Client: An arginine on one strand of my target, a TOBE domain-containing protein from Streptomyces radicis, faces two aspartates of an antibody Fv.

The target sequence is: MSYGVARTGNGWHITALNGVGVGQLVLDDRIRLRVGSHEIELRPPGAELVEGAVEGAGEGAAVAVELGMAPGLLRRVVAGVRVLDEGVLRVGFADGARLAAPSAAERVAWSLAVRGTAFFAPRPGGGLTVRLLN

The starting Fv is: VH: QVQLQESGPGLVKPSETLSLTCTVSGSSLDWYDWHWVRQPPGKGLEGLGVILDDGEPYYNSALMSRVTISKDNSKSQVSLKMSSLTAADTAVYYCARALGSGTMEVWGQGTTVTVSS VL: DIQMTQSPSSLSASLGDRVTISCSASQGIDGHVNWYQQKPDGTVKLLIYYNKYKQSGVPSRFSGSGSGTDYTLTISSLQPEDIATYYCQQSYSELLTFGGGTKLEIK

Folding the sequences together gives this model.
């Protein structure tokens, strides 16, 4: 099993990005988050961000992750990355915010590249493509 | 405000099974891993195991034959069962929430379990 | 298993002192270390995660540092509410382990 990538019962734990901030954004027709040498790619629409609970307030409403809001992801520290077998990407940030990207019916809505270790992408319509690199 | 509250019997006899419940308020059980940690009197913290966001458990290797961790999303509860108790299992038992592997950001207040005849 | 060796096991210091607590891992853990504070009433809270990040609400006097196998928690100016036992914990492997703890008292 490769470092920073572990199979679980219903998906994958990706620990390789934990403790690393979103250091760069590349914005074009997609949103690419560079997390150290790793990369999360989002292809709107579909992904949503929920701000975490703060003192005296509950969690925020879900907000679509589009190019206009994407700069707000810069410098957030990744606390956990999970990839579910049905093709959902989940990214938890240390500030409590949570990003979820589901599969799309007819297109690849996201990908995750764990440099030198693994590549993940949803299959259109559901399911997960996994490539382990050793 | 996320709150975790442990509950259980307090006093249990040797050879019996311990059953503890962690009731979670202010948080979904989804997205997070849930840990049980104990502390014998005068000693340090010892991790017992974790149930992952997808329901898969992992246990401390020294205890794995006696420990079961489960969760019930509809009741917002995480449970610990430990069989074949001895006096060495006397401890304060905590549950804790983690976002990301092993970073226990929210802890319960702990519940004391005494194993005595 | 990754063993975490914590020192000292107990420490007395005066208010305003700079306090350091050390934690050594049996192998390199790439900064995957957390620090916890346990108050005398048993309440546990996270202070520092991934070696260098402060949890929300943690005073600026707390900081973490180190690399490889050797890590340090620092309290830059000791306050009365800092009376507690401090634990390091590695999160490098899925089988989490804690240091033995450092009991901090005010002289």
């Amino acid at each position: 099993m490769s470092y920073g990538v572990a199979r679980t019962g219903n998906g994958w734990h990706i620990t390789a990005l934990n403790g690393v901030g979103v250091g760069q954004l590349v914005l074009d027709d997609r949103i690419r988050l560079r997390v150290g040498s790793h990369e999360i790619e989002l292809r709107p629409p579909g992904a949503e961000l929920v701000e975490g609970a703060v003192e005296g307030a509950g969690e925020g409403a879900a907000v679509a992750v589009e190019l206009g809001m994407a700069p707000g992801l810069l410098r957030r520290v990744v606390a956990g990355v999970r990839v579910l077998d049905e093709g959902v990407l989940r990214v938890g940030f240390a500030d409590g915010a949570r990003l979820a990207a589901p599969s799309a019916a007819e297109r690849v809505a996201w990908s995750l590249a764990v440099r030198g270790t693994a590549f993940f992408a949803p299959r259109p319509g559901g399911g997960l493509t996994v490539r382990l690199l050793n | 405000q996320v709150q975790l509250q442990e509950s259980g019997p307090g006093l249990v006899k040797p050879s019996e099974t311990l059953s503890l419940t962690c009731t979670v308020s202010g948080s979904s059980l989804d997205w997070y891993d849930w840990h049980w940690v104990r502390q014998p009197p005068g000693k340090g913290l010892e991790g017992l195991g974790v149930i992952l966001d997808d329901g898969e458990p992992y246990y401390n290797s020294a205890l794995m034959s006696r420990v079961t961790i489960s969760k019930d999303n509809s009741k917002s509860q995480v449970s610990l069962k430990m069989s074949s108790l001895t006096a060495a299992d006397t401890a304060v038992y905590y549950c804790a929430r983690a976002l990301g592997s092993g970073t226990m950001e929210v802890w319960g207040q702990g519940t004391t379990v005494t194993v005595s005849s | 298993d990754i063993q975490m060796t914590q020192s000292p096991s107990s420490l007395s210091a005066s208010l305003g002192d700079r306090v350091t607590i050390s934690c050594s891992a049996s192998q390199g853990i790439d900064g995957h270390v957390n620090w916890y504070q346990q108050k005398p009433d048993g309440t546990v809270k996270l202070l520092i995660y991934y070696n260098k990040y402060k949890q929300s609400g943690v005073p600026s006097r707390f900081s973490g540092s180190g690399s490889g196998t050797d890590y340090t928690l620092t309290i830059s100016s000791l306050q009365p509410e800092d009376i507690a036992t401090y634990y390091c914990q590695q999160s490098y492997s899925e089988l989490l382990t804690f240091g033995g703890g450092t009991k901090l008292e005010i002289k």

Consultant: That is Arg82, numbering each chain sequentially. Antibody residues carry VH or VL here, and all others are the target's. Every structure and binding effect is computed, not measured. Each mutant is compared with the parent, the best design so far.

Client: What about glycine in place of VH Leu52, which rests against His13, and arginine in place of VH Gly100, which grazes Ala79, Gly80 and Arg82?

Consultant: Predicted affinity decreases sharply, and no reliable binding pose emerges. Glycine removes the side chain covering His13, while arginine may crowd and repel Arg82. Either could be responsible.

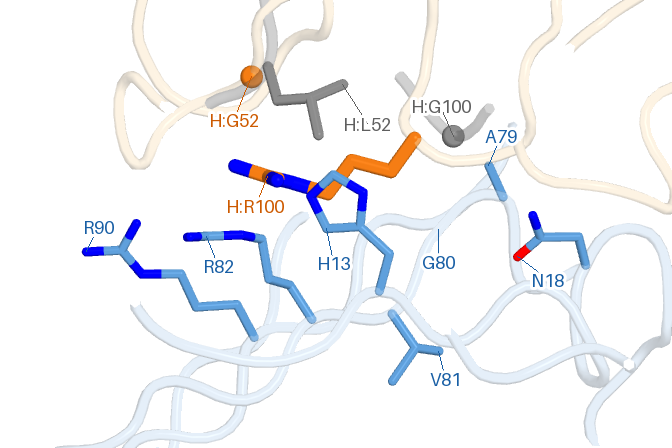
Glycine in place of VH Leu52 and arginine in place of VH Gly100, near His13 and Arg82, with old side chains gray, new ones orange and target residues blue. In every panel, a dashed line is a polar contact in that particular model; some don't hold up in repeat predictions, and the text doesn't count them.

Client: Suppose we put lysine in place of VH Leu52, and asparagine in place of VL Tyr92, which just reaches Tyr3?

Consultant: There is a large decrease in predicted affinity, again without a dependable pose. Charged, flexible lysine may cover His13 poorly, though the VL edit could contribute.

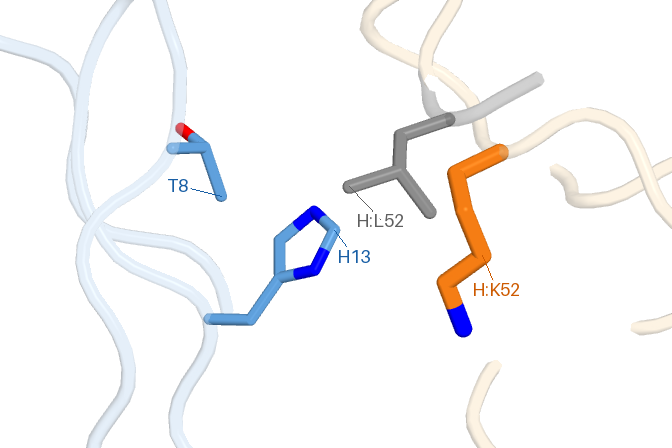
Lysine in place of VH Leu52, beside Thr8 and His13.

Client: VH Asp54 hydrogen-bonds to Thr8, Gly9 and Asn10, while VL Glu94 has no steady contact. What about serine in place of VH Asp54 and tyrosine in place of VL Glu94?

Consultant: Predicted affinity increases, making this the parent. The serine only rests against Asn10, and the tyrosine brushes Thr8 and His13. VH Asp30 gains a backbone hydrogen bond to Arg90, and VH Tyr32 loses its bond to Arg98. The new aromatic surface might help, but these contacts don't clearly explain the gain.

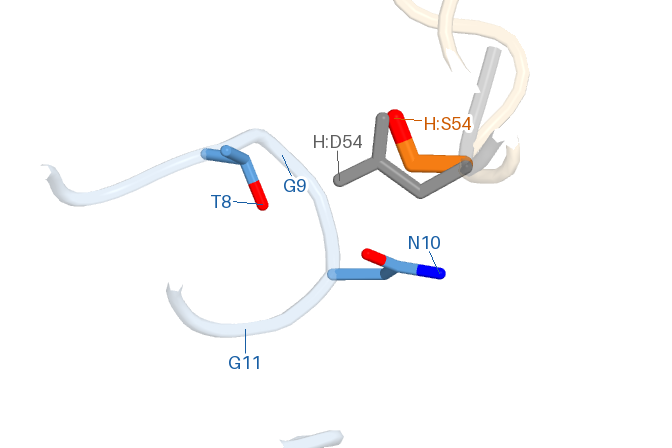
Serine in place of VH Asp54, beside Thr8, Gly9 and Asn10.

Client: And phenylalanine in place of VH Leu52, with serine in place of VH Asp53? That aspartate hydrogen-bonds to His13 and forms a salt bridge with Arg82.

Consultant: Predicted affinity decreases steeply, and the model cannot settle on a complex. Serine cannot form the salt bridge, and the ring may fit badly against His13.

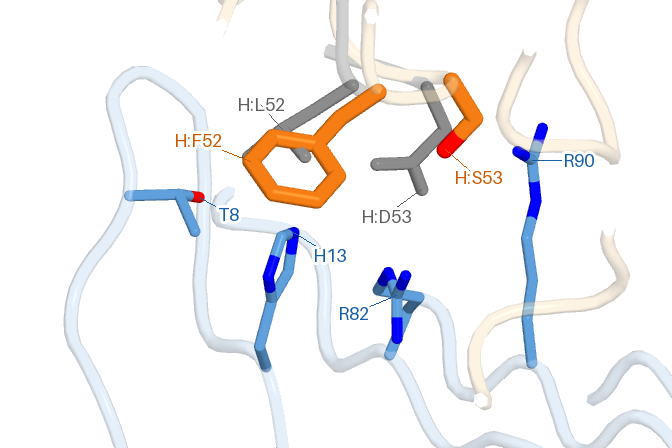
Phenylalanine in place of VH Leu52 and serine in place of VH Asp53, near His13 and Arg82.

Client: What if phenylalanine in place of VH Leu52 comes with aspartate in place of VH Ser101, which lightly touches Thr15, Asn18, Ala79 and Arg82?

Consultant: This too brings a large decrease in predicted affinity and an uncertain pose. Phenylalanine is the shared suspect, but partly burying a carboxylate near Ala79 could also be costly.

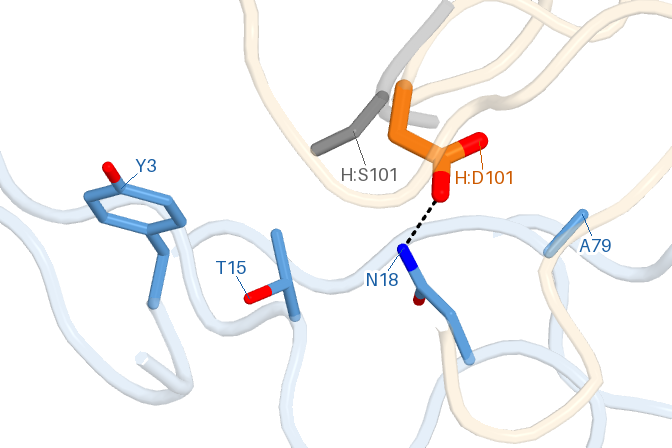
Aspartate in place of VH Ser101, near Thr15, Asn18 and Ala79.

Client: How about serine in place of VH Asp53 alone, at the contact with His13 and Arg82?

Consultant: That is enough for predicted affinity to decrease sharply, leaving no credible pose. The carboxylate probably anchors this loop by engaging both residues, which a short, neutral serine cannot match.

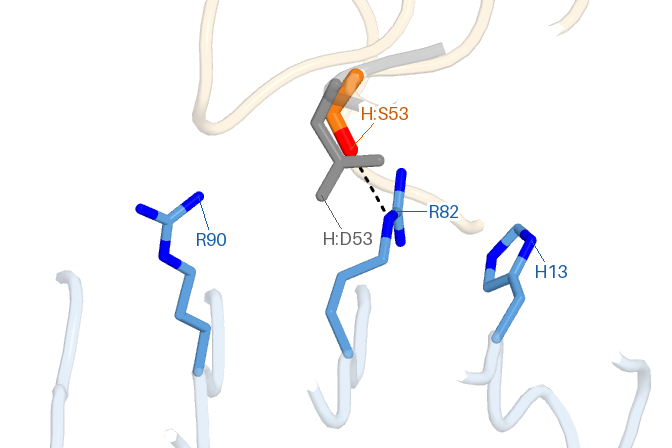
Serine in place of VH Asp53, near His13, Arg82 and Arg90.

Client: VH Ser54 lies against Asn10, and VH Leu99 against Ala79 and Gly92. What about aspartate in place of VH Ser54 and asparagine in place of VH Leu99?

Consultant: Predicted affinity decreases greatly, with no trustworthy pose. The starting design docks with that aspartate, so I suspect the asparagine more: it puts a polar amide on a nonpolar patch.

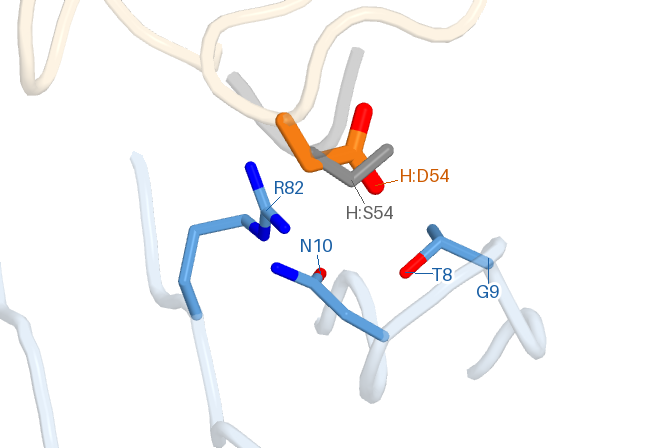
Aspartate in place of VH Ser54, beside Thr8, Gly9 and Asn10.

Client: Consider threonine in place of VH Ser54, by Asn10, and serine in place of VL Tyr50. The tyrosine covers Asn18, Gly19 and Ala79, and hydrogen-bonds to the Ala79 backbone.

Consultant: The pair decreases predicted affinity sharply and leaves the pose unresolved. Serine probably cannot replace the ring's broad contact or reach, although threonine's extra methyl may matter too.

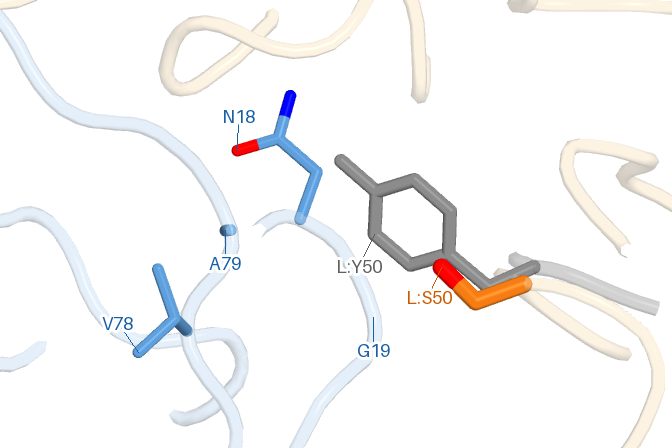
Serine in place of VL Tyr50, near Asn18, Gly19 and Ala79.

Client: At those His13 and Gly19 contacts, what about threonine in place of VH Leu52 and arginine in place of VL Tyr50?

Consultant: Another large decrease in predicted affinity follows, without a reliable pose. Threonine is shorter and more polar than leucine, and arginine brings charge where an aromatic ring lay. Both plausibly weaken packing.

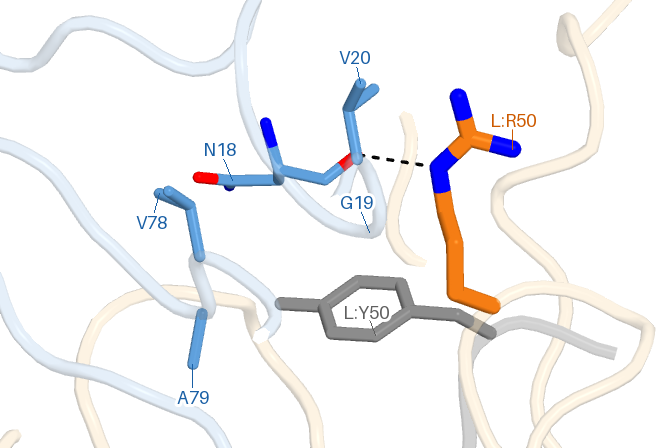
Arginine in place of VL Tyr50, near Asn18, Gly19 and Ala79.

Client: VH Asp33 also forms a salt bridge with Arg82. What does glutamate in place of VH Asp33 do?

Consultant: Predicted affinity decreases sharply, and no convincing complex forms. The charge is unchanged, so the extra methylene probably misplaces the carboxylate or crowds its neighbors.

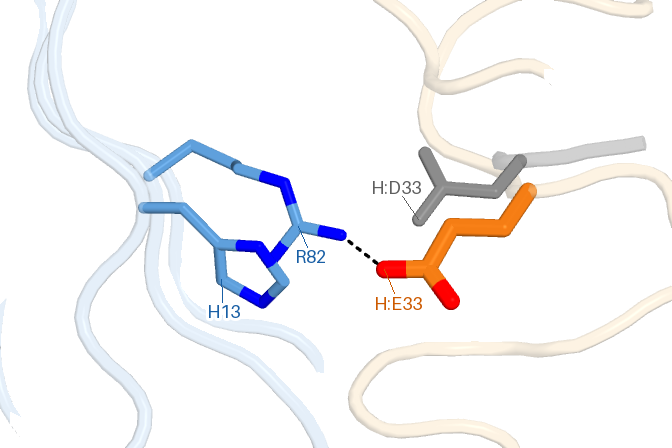
Glutamate in place of VH Asp33, near His13 and Arg82.

Client: And aspartate in place of VH Glu56, which hydrogen-bonds to the Gly9 backbone, with glutamate in place of VL Ser93, which has no steady contact?

Consultant: Predicted affinity increases greatly, and both edits enter the parent. The aspartate keeps the Gly9 bond, the glutamate finds no steady partner, and VL His32 loses its packing on Asn18. A shorter side chain might hold the bond with less loss of freedom, but the contacts don't explain the gain or single out either edit.

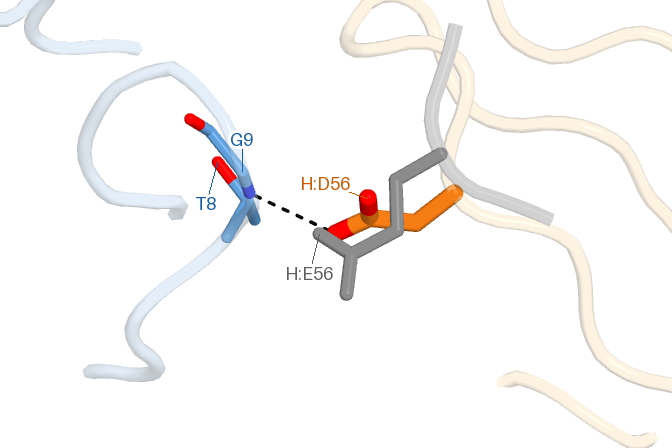
Aspartate in place of VH Glu56, beside Thr8 and Gly9.

Client: VH Tyr32 now only skims Glu59 and Arg98. What about arginine in place of VH Tyr32?

Consultant: The decrease in predicted affinity is large. The arginine grazes Gly96 and Arg98. VH Leu99 gains contact with Ala94, but VH Asp30 loses its backbone bond to Arg90, and VH Trp31 no longer rests on the target's Leu99. Repulsion from Arg98 may be shifting the loop.

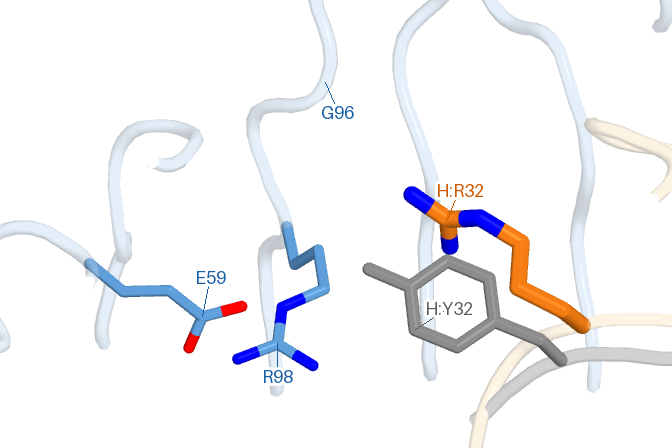
Arginine in place of VH Tyr32, near Glu59, Gly96 and Arg98.

Client: What about lysine in place of VH Glu105, which has no lasting contact with the target?

Consultant: Here predicted affinity increases, and the lysine joins the parent. It hydrogen-bonds to the Ala94 backbone. VH Leu99 gains packing on Arg98 and VL His32 returns to Asn18, though VH Asp30 loses its backbone bond to Arg90. Lysine can donate to a backbone carbonyl, and its charge probably suits nearby Asp95 better.

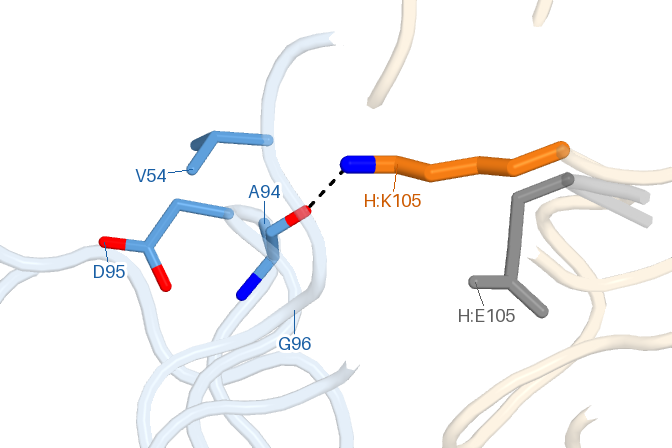
Lysine in place of VH Glu105, near Ala94 and Asp95.

Client: Take phenylalanine in place of VH Asp56, bonded to Gly9, and glutamate in place of VL Tyr53, which rests on Val77.

Consultant: Predicted affinity decreases steeply, and the pose becomes uncertain. Phenylalanine cannot keep the hydrogen bond, and glutamate is a poor partner for valine, so either may be to blame.

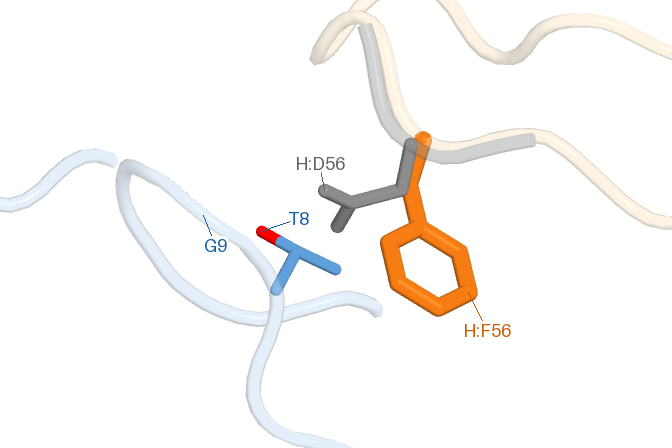
Phenylalanine in place of VH Asp56, beside Thr8 and Gly9.

Client: VH Ser54 now brushes Thr8, Gly9 and Asn10, and VH Leu99 contacts Gly92, Gly96 and Arg98. What about asparagine in place of each?

Consultant: Together they greatly decrease predicted affinity. VH Asn54 hydrogen-bonds to Asn10, while VH Asn99 trades the leucine's contacts for Ala79, which VH Ser101 also packs against. VH Asp53 takes over a salt bridge to Arg90 from VH Asp30 but loses its His13 bond, and VL Tyr50 loses its Ala79 bond. Losing the hydrophobic leucine may unsettle the interface, though that edit is not isolated.

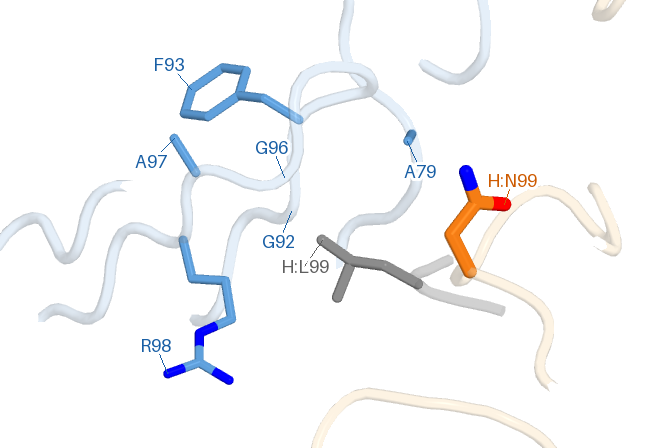
Asparagine in place of VH Leu99, near Ala79, Gly92, Gly96 and Arg98.

Client: And asparagine in place of VH Asp33, the Arg82 partner, with lysine in place of VL Tyr50, which covers Gly19 and bonds to Ala79?

Consultant: Predicted affinity shows a large decrease. The asparagine has no steady contact, and the lysine keeps only Gly19. VH Ser101 gains packing on Asn18 and a bond to the Ala79 backbone, apparently too little to offset the missing salt bridge and ring.

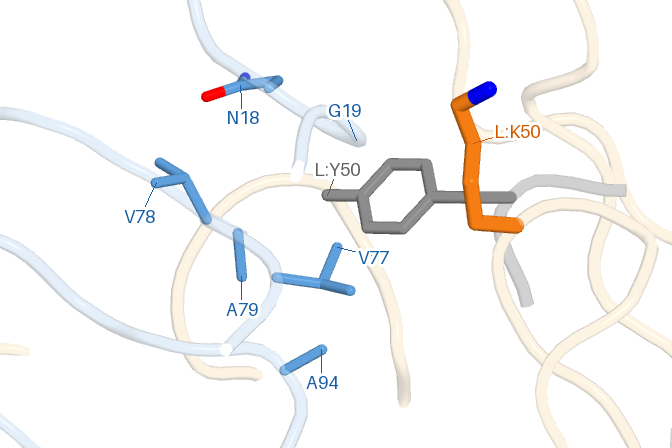
Lysine in place of VL Tyr50, near Asn18, Gly19 and Ala79.

Client: What about aspartate in place of VH Ser54, at the edge of the Gly9 loop, and glutamine in place of VL His32, which leans on Asn18?

Consultant: Predicted affinity decreases sharply. The aspartate only grazes that loop and His13, the glutamine hardly reaches Asn18, and VH Asp56 loses its Gly9 bond. The two nearby aspartates may repel each other, and the lost histidine packing may add to the cost.

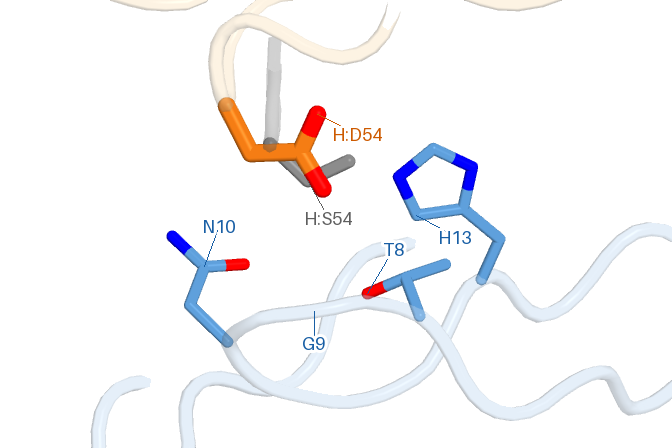
Aspartate in place of VH Ser54, near Thr8, Gly9, Asn10 and His13.

Client: Which design is best overall?

Consultant: The one carrying VH Ser54, VH Asp56, VH Lys105, VL Glu93 and VL Tyr94. Its modelled interface is confident, and its predicted affinity increases greatly over the start.

Its sequence is: VH: QVQLQESGPGLVKPSETLSLTCTVSGSSLDWYDWHWVRQPPGKGLEGLGVILDSGDPYYNSALMSRVTISKDNSKSQVSLKMSSLTAADTAVYYCARALGSGTMKVWGQGTTVTVSS VL: DIQMTQSPSSLSASLGDRVTISCSASQGIDGHVNWYQQKPDGTVKLLIYYNKYKQSGVPSRFSGSGSGTDYTLTISSLQPEDIATYYCQQSYEYLLTFGGGTKLEIK

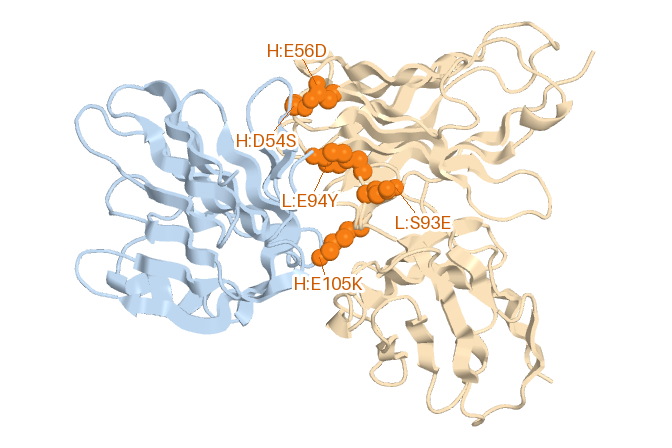
The whole final complex, with the target pale blue, the binder pale orange and side chains that differ from the start as orange spheres.

Client: So what does this target want from a binder?

Consultant: The predictions favor short carboxylates at VH Asp33 and VH Asp53 for Arg82, with VH Asp30 facing Arg90 and VH Asp56 bonding to Gly9. They favor a donor, VH Lys105, at the Ala94 backbone.

Around these, the best model has nonpolar and aromatic packing: VH Leu52 and VL Tyr94 on His13, VH Trp31 across Arg90 to Ala100, VH Leu99 over Gly92, VL Tyr50 on Gly19 and Ala79, and VL Tyr53 on Val77. Support for these comes from contacts and paired edits, so it is less direct.

The predictions argue most clearly against lengthening VH Asp33, removing the carboxylate of VH Asp53, or putting arginine at VH position 32, beside Arg98. More tentatively, they disfavor polar replacements for the packing leucines and tyrosines, or anything larger than VH Ser54.